Side-chain swaps in a minibinder against an archaeal Ssb-like OB-fold protein

The target was an Ssb-like (single-stranded DNA binding) OB-fold protein from a Candidatus Bathyarchaeota archaeon, possibly a single domain of it: MPTPQPLEQERYQKKQQIDNLRFGMKGIDVKAKIVEVPPIKPGITRWGTECYVSNAMIADETGSIRLSLWNKQIDKVRVGDEVELTNCSVSRFAGQPQLRLRRKSTMSVINHLQREAS

The starting design was a helical minibinder of 74 residues: GSNMSPADQMIFFDIIDLAEEKNLEEAAKLLVGLDIKEFKAKVKEQNYGDIKKIIKKVIALAKKKRAEEAKAAQ

In silico complex, binder last:
């Protein structure tokens, strides 16, 4: 009589696993771990304004993807942090998928939860 | 070239966001700072359907603004 429920309910589109990300997707939420934060690269806009970028790598159980972090976003994360991202989009640059934060996106860092045993 | 720097990549997506919001003026201001040929190529790769007409208007407006700025800088 007891029939185990399928685990398929976790596949609805509220939060995406990295291996489900496809070019052109937008309005997606991702939870992942920061696995790389390369050294900052400066850039200069046409107006002479400096900007700073790091193309971080984030990963979950299904895969990894680049995440562009800009300016103060870079300072909010360290390798090993777990982040929750909302309202992201997936683009294609140099033949690779890349995740980005949009104007209305949020990034929440779970530093105080790094101790998984407690 | 067809290369887009990291700063240009950030600006590219800001332009797309503004175009989706139908904010042509602000989108065009940002596009002035990019290589318009490369921007057009990237738009094609993304295959933006419903905003394609809006993006074309942004490109035209940016070309106008760039021409005006070039004259003002003489």
């Amino acid at each position: 009589m007891p029939t185990p429920q399928p685990l398929e309910q976790e596949r609805y589109q509220k939060k995406q696993q990295i291996d489900n990300l496809r070019f052109g997707m937008k309005g997606i939420d991702v939870k992942a771990k920061i696995v790389e934060v390369p050294p900052i690269k400066p850039g200069i806009t046409r107006w002479g304004t400096e900007c700073y970028v790091s193309n971080a790598m984030i990963a979950d159980e299904t895969g990894s993807i680049r995440l562009s972090l800009w300016n103060k976003q870079i300072d909010k994360v360290r390798v090993g942090d777990e982040v929750e991202l909302t309202n992201c989009s997936v683009s294609r640059f140099a033949g690779q998928p890349q995740l980005r934060l949009r104007r209305k996106s949020t990034m929440s860092v779970i530093n105080h939860l790094q101790r998984e045993a407690s | 070239g067809s290369n887009m720097s990291p700063a240009d990549q950030m600006i590219f997506f800001d332009i797309i966001d503004l175009a989706e919001e139908k904010n042509l003026e602000e989108a065009a201001k940002l596009l002035v700072g990019l290589d318009i040929k490369e921007f057009k190529a990237k738009v094609k790769e993304q295959n933006y359907g419903d905003i394609k007409k809006i993006i074309k208007k942004v490109i035209a407006l940016a070309k106008k603004k760039r021409a005006e700025e070039a004259k003002a800088a003489q």

The site combined strand residues of the target, including Val53, Trp70, Phe93 and Arg100, with basic loop residues such as Arg46 and Arg102. The binder met it mainly through its first helix, with further contacts from the other three. All structures and binding effects below were computed and would need confirming by experiment. Each mutant was made from, and compared with, the best design so far, termed the template.

(1) The M10F mutant was predicted to bind about as strongly as the template, which was retained. In the first helix, the binder's Met10 had rested against target Trp70, and phenylalanine did the same. Binder Asp14 also gained a salt bridge to target Arg103, without net benefit. Either hydrophobic side chain apparently served to cover the indole ring.

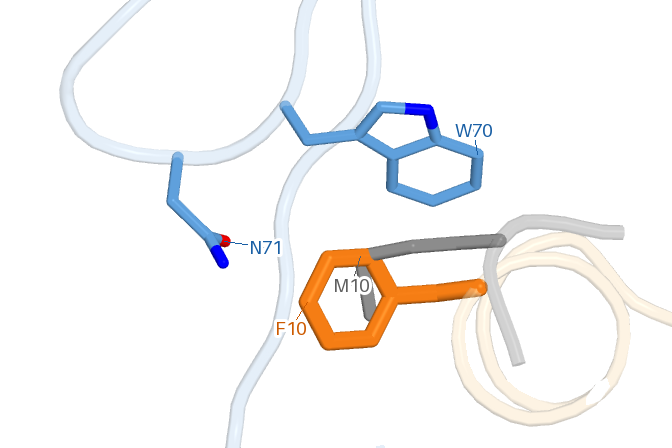
M10F beside target Trp70 and Asn71, with the old side chain in gray, the new one in orange and target residues in blue. In every panel, a dashed line is a polar contact in that particular model; the text goes by what most predictions agree on, which may be fewer bonds.

(2) F13W boosted predicted binding, and this mutant became the template. In the first helix, Phe13 had contacted target Ser91, Phe93 and Arg100, with a backbone hydrogen bond to the last. Tryptophan kept only the packing against Ser91 and Arg100. The shorter set of contacts did not explain the gain, although a broad indole may stack better against an arginine.

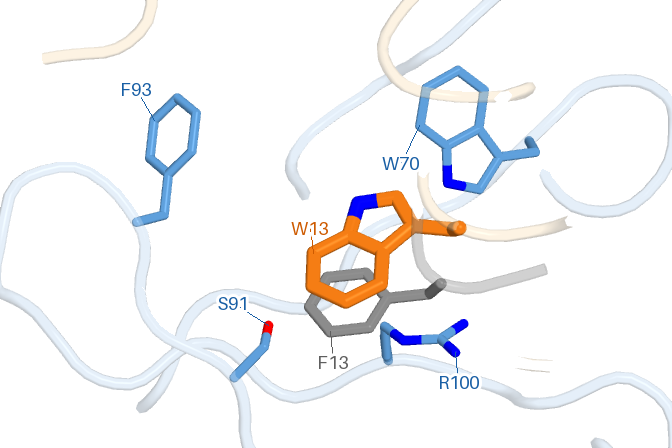
F13W with target Trp70, Ser91, Phe93 and Arg100.

(3) The triple mutant A7K, M10A, E20A was expected to bind far less tightly than the template and was discarded. No reliable bound arrangement emerged. In the template's first helix, Ala7 had lain against target Ile44 and Thr45, Met10 against Cys51 and Trp70, and Glu20 had formed salt bridges with Lys26 and Arg102. Crowding, lost hydrophobic surface and lost charge pairing were all plausible causes, but could not be separated.

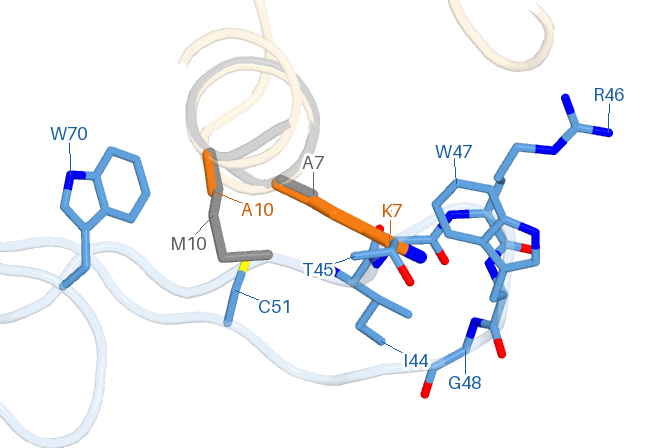
M10A and A7K, laid onto the earlier design's pose, with target Ile44 to Gly48, Cys51 and Trp70.

(4) For Q46L, predicted binding was weaker than that of the template, which stood. Gln46, in the third helix, had lain against target Arg92 and hydrogen-bonded to its backbone. Leucine, lacking a polar group, contacted target Phe23 instead. Binder Asp50 lost its salt bridge to target Lys26, while binder Leu18 and Tyr48 came against Arg103 and Lys26, respectively. The new packing apparently did not repay the lost polar interactions.

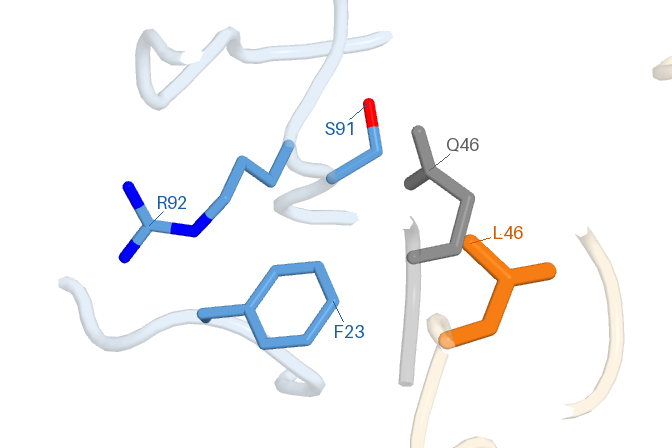
Q46L with target Phe23, Ser91 and Arg92.

(5) Introduced into the template, E45Y produced essentially no change in predicted binding and was not kept. Glu45, in the third helix, had made a backbone hydrogen bond to target Arg92 and another bond to the backbone of Ala94. Tyrosine leaned on Arg92 and bonded to the backbone of Gly95, while binder Glu21 reached target Arg103. The exchange seemed an even one.

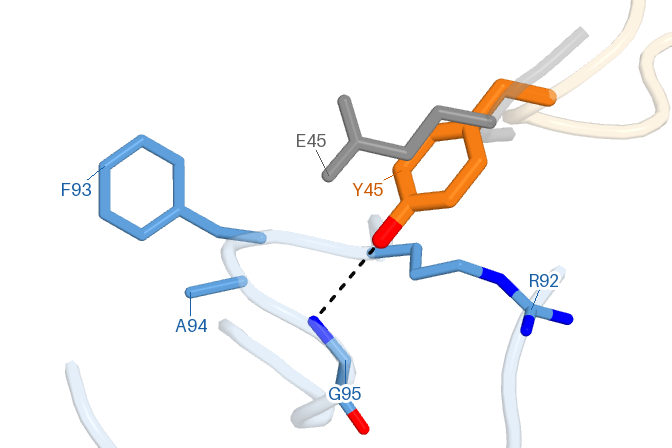
E45Y with target Arg92, Phe93, Ala94 and Gly95.

(6) In the P6I mutant, predicted recognition of the target improved, making it the new template. Pro6, early in the first helix, had touched target Lys41, Pro42 and Val53. Isoleucine sat against Pro42, Gly43, Val53 and Trp70. Its branched hydrocarbon side chain probably filled this largely nonpolar patch better than the compact proline ring.

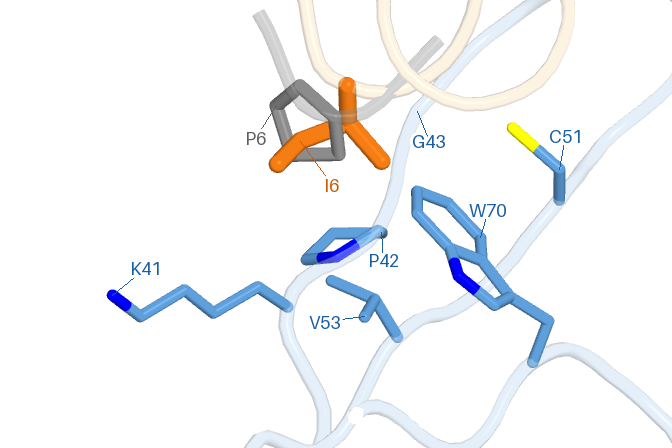
P6I with target Lys41, Pro42, Gly43, Cys51, Val53 and Trp70.

(7) The A60K mutant was computed to bind about as strongly as the template and was set aside. Neither alanine nor lysine at this fourth-helix position made lasting contact with the target, so the added charge presumably lay too far away to matter.

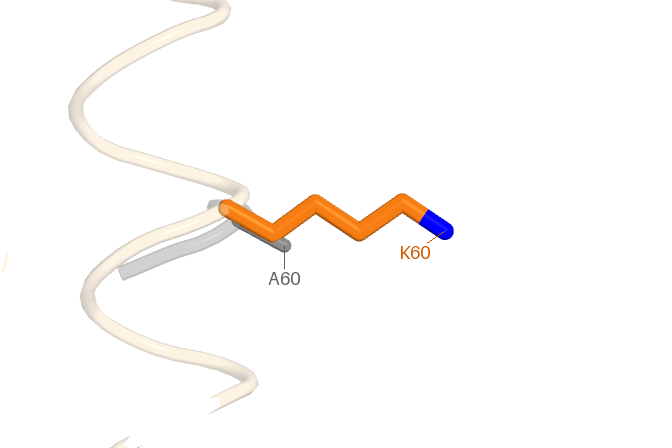
A60K, with no target residue near enough to be drawn.

(8) Together, A7S, Q9S and M10S sharply reduced predicted binding, and the template stayed. The complex could no longer be modelled with confidence. In the first helix, Ala7 had fitted against target Ile44 and Thr45 and Met10 against Cys51 and Trp70, whereas Gln9 had only grazed Trp70. Small polar serines would cover this surface poorly and might weaken the helix, though no single swap could be blamed.

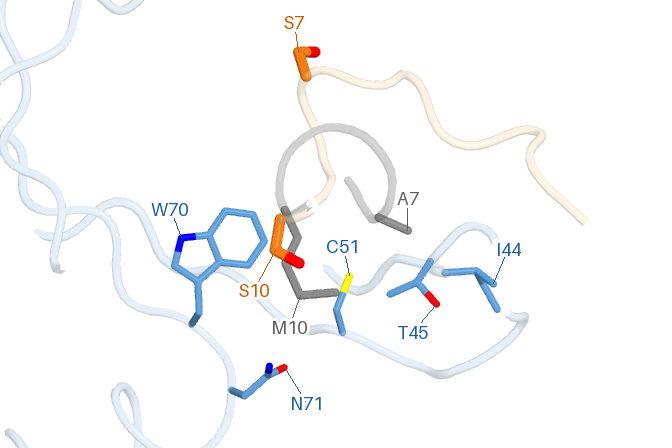
M10S and A7S with target Ile44, Thr45, Cys51, Trp70 and Asn71.

(9) Taken alone, E45Q was predicted to leave binding about as tight as the template's, and it was not adopted. In this template Glu45 merely brushed target Arg92, as did the glutamine. The negative charge at this binder position therefore seemed to contribute little.

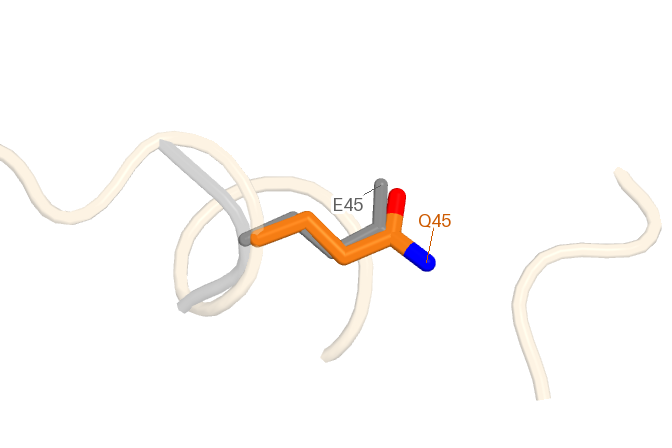
E45Q, with no target residue near enough to be drawn.

(10) Binding of the W13D mutant was estimated to be weaker than that of the template, which was kept. Trp13 had covered target Ser91 and Arg100; aspartate touched only Arg100 and formed no salt bridge with it. Binder Gln46 also lost a backbone hydrogen bond to target Arg92. With tryptophan outperforming both phenylalanine and aspartate, this position appeared to reward aromatic surface over complementary charge.

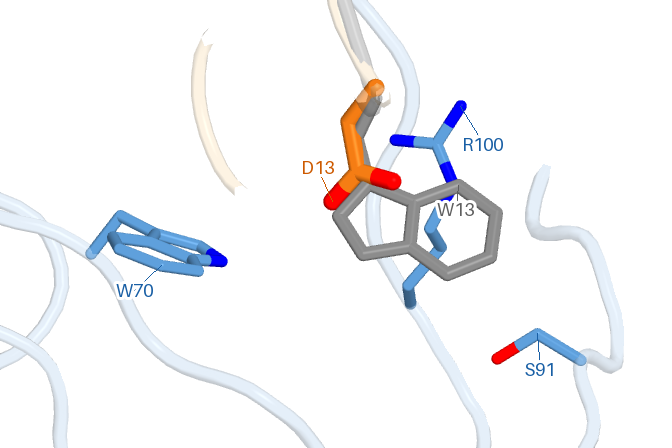
W13D with target Trp70, Ser91 and Arg100.

(11) Introduced together, L18Y, E45Y and G49D produced a gain in predicted binding, and all three were carried forward. In the first helix, Tyr18 lay against target Arg103, which leucine had hardly reached. Tyr45 turned a marginal contact with target Arg92 into packing and a backbone hydrogen bond, and also bonded to the backbones of Ala94 and Gly95. Binder Gln46 lost a backbone bond to Arg92, and loop position 49 had no persistent contact before or after. Tyrosine suits arginine-rich surfaces because it can both stack and hydrogen-bond. However, E45Y alone had been neutral in an earlier template, and the gain could not be assigned to one swap.

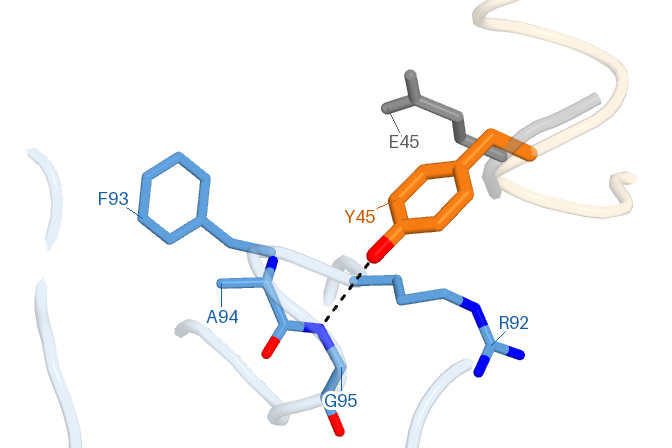
E45Y with target Arg92, Phe93, Ala94 and Gly95.

(12) In the I6G mutant, predicted recognition was far poorer than in the template, and isoleucine was retained. Ile6 had spanned target Lys41, Pro42, Gly43, Val53 and Trp70, whereas glycine scarcely reached Val53 and Trp70. Removing the side chain probably left the patch uncovered, and glycine may also have loosened the helix.

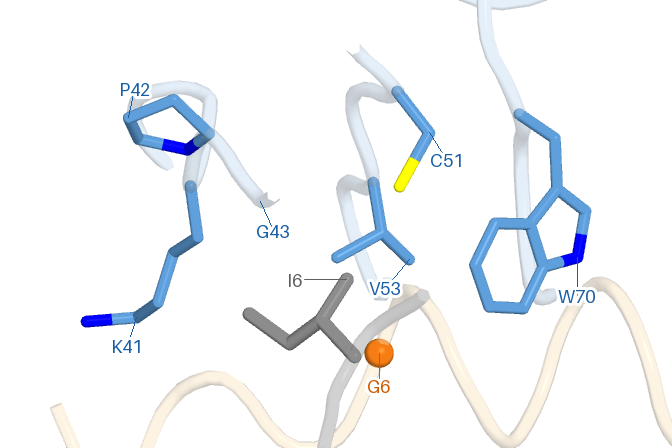
I6G with target Lys41, Pro42, Gly43, Cys51, Val53 and Trp70.

(13) The mutant combining M10Y, G33Q and K40E was predicted to bind much less strongly than the template and was dropped. Tyr10 kept methionine's contact with target Trp70 but not with Cys51. In the second helix, Gln33 lacked the backbone hydrogen bond that glycine had made to target Arg46, and binder Ile6 lost touch with target Lys41. Position 40, in the third helix, stayed clear of the target. Since phenylalanine had earlier been tolerated at position 10, an aromatic ring was not by itself a sufficient explanation.

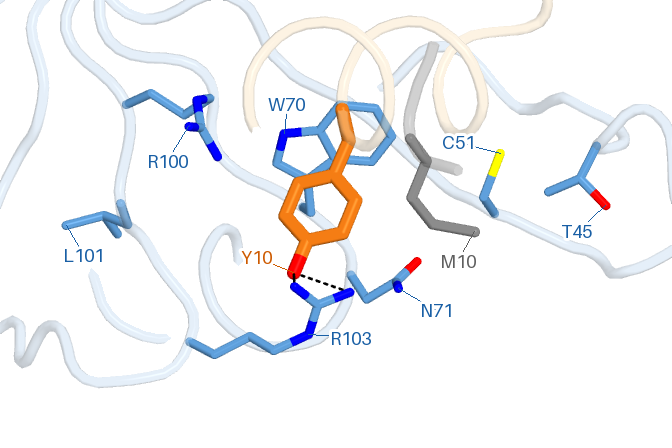
M10Y with target Thr45, Cys51, Trp70, Asn71, Arg100, Leu101 and Arg103.

(14) On its own, G33Q did not appreciably alter predicted binding, so the template stood. Glutamine preserved the bond to target Arg46, consistent with an interaction made by the binder's main chain. The preceding loss thus probably arose from M10Y, K40E or the swaps in combination.

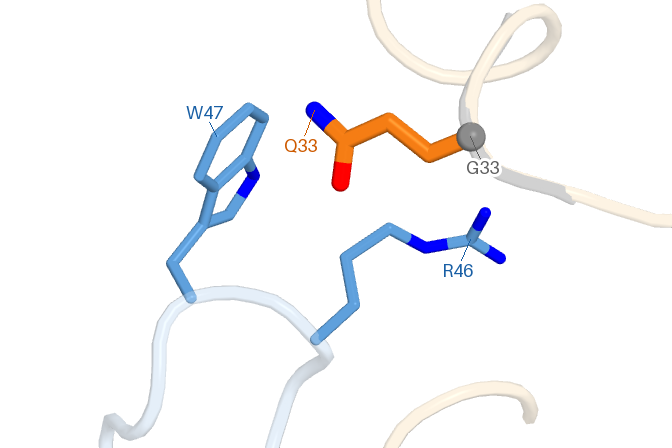
G33Q with target Arg46 and Trp47.

(15) The single swap D35K was expected to make binding far less tight, and it was rejected. Asp35, in the loop after the second helix, had only lightly touched target Arg46, and lysine made no stable contact. The binder nevertheless shifted: its Ile6 left target Pro42 and Gly43, and its Ala7 left Thr45. Reversing a charge near Arg46 may have turned attraction into repulsion, displacing the first helix.

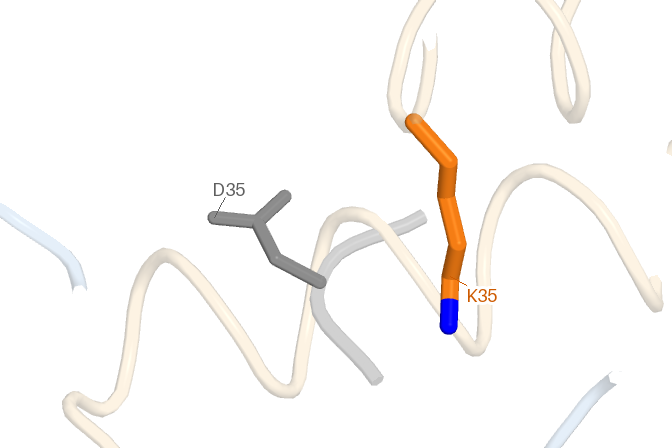
D35K, with the old binder laid onto the new pose and no target residue near enough to be drawn.

(16) For I59L, computed binding was roughly on par with that of the template, which remained in place. Neither isomer engaged the target from this fourth-helix position. Binder Tyr45 lost its backbone hydrogen bond to target Arg92 at no evident cost.

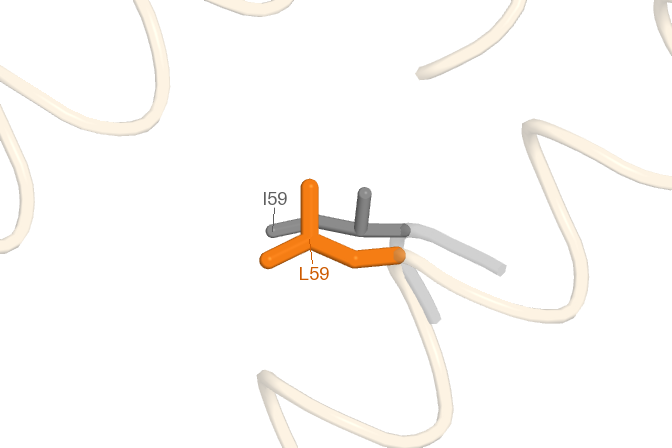
I59L, with no target residue near enough to be drawn.

(17) Introduced into the template, A7L produced a large loss in predicted binding and was not kept. Ala7 had nestled against target Ile44 and Thr45, and with leucine no dependable placement of the binder was found. The helix probably ran too close to this strand to admit a larger side chain. That reading fitted the earlier loss involving A7K, although the one involving the small A7S would need another cause, such as polarity or its accompanying swaps.

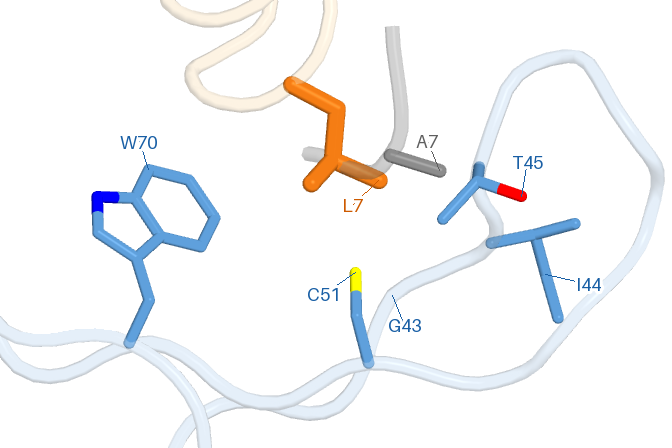
A7L with target Gly43, Ile44, Thr45, Cys51 and Trp70.

(18) In the I6A mutant, recognition was predicted to be far poorer, and the template was unchanged. Like glycine, alanine gave up the contacts with target Lys41, Pro42 and Gly43 and only skimmed Val53 and Trp70. Because alanine favors helices, missing nonpolar bulk was the likelier cause of both losses, in keeping with the advantage of isoleucine over proline.

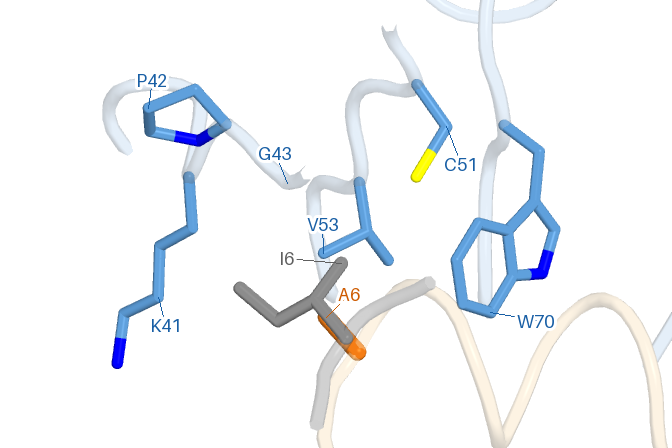
I6A with target Lys41, Pro42, Gly43, Cys51, Val53 and Trp70.

The best design overall was mutant 11, which carried P6I, F13W, L18Y, E45Y and G49D. Its interface was modelled with confidence, and its predicted binding was far better than that of the starting design.

Its sequence was: GSNMSIADQMIFWDIIDYAEEKNLEEAAKLLVGLDIKEFKAKVKYQNYDDIKKIIKKVIALAKKKRAEEAKAAQ

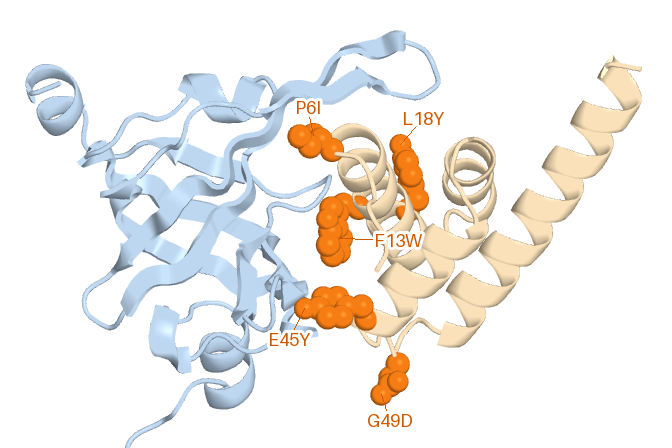
The final complex, with the target in pale blue, the binder in pale orange and side chains differing from the start as orange spheres.

Against this target, the predictions favored a first helix with closely fitted nonpolar side chains. Binder position 6 called for a substantial aliphatic residue such as isoleucine over target Pro42, Val53 and Trp70, while position 7 did best as alanine against Ile44 and Thr45. Methionine or phenylalanine served at position 10 beside target Trp70, and tryptophan was preferred at position 13 against Ser91 and Arg100.

Around this core, the favored design met the target's basic residues with acids: binder Asp8 paired with Arg46, Asp17 with Arg100, Glu20 with Lys26 and Arg102, Glu21 with Arg103, and Asp50 with Lys26, though none was tested singly. Binder Gln46 supplied a hydrogen bond to the backbone of target Arg92, and Tyr18 and Tyr45, beside target Arg103 and Arg92, were favored only as a set with Asp49. The predictions argued against shrinking position 6, enlarging position 7, replacing the ring at 13 with a small acid, putting leucine at 46, or placing a positive charge at 35 near target Arg46.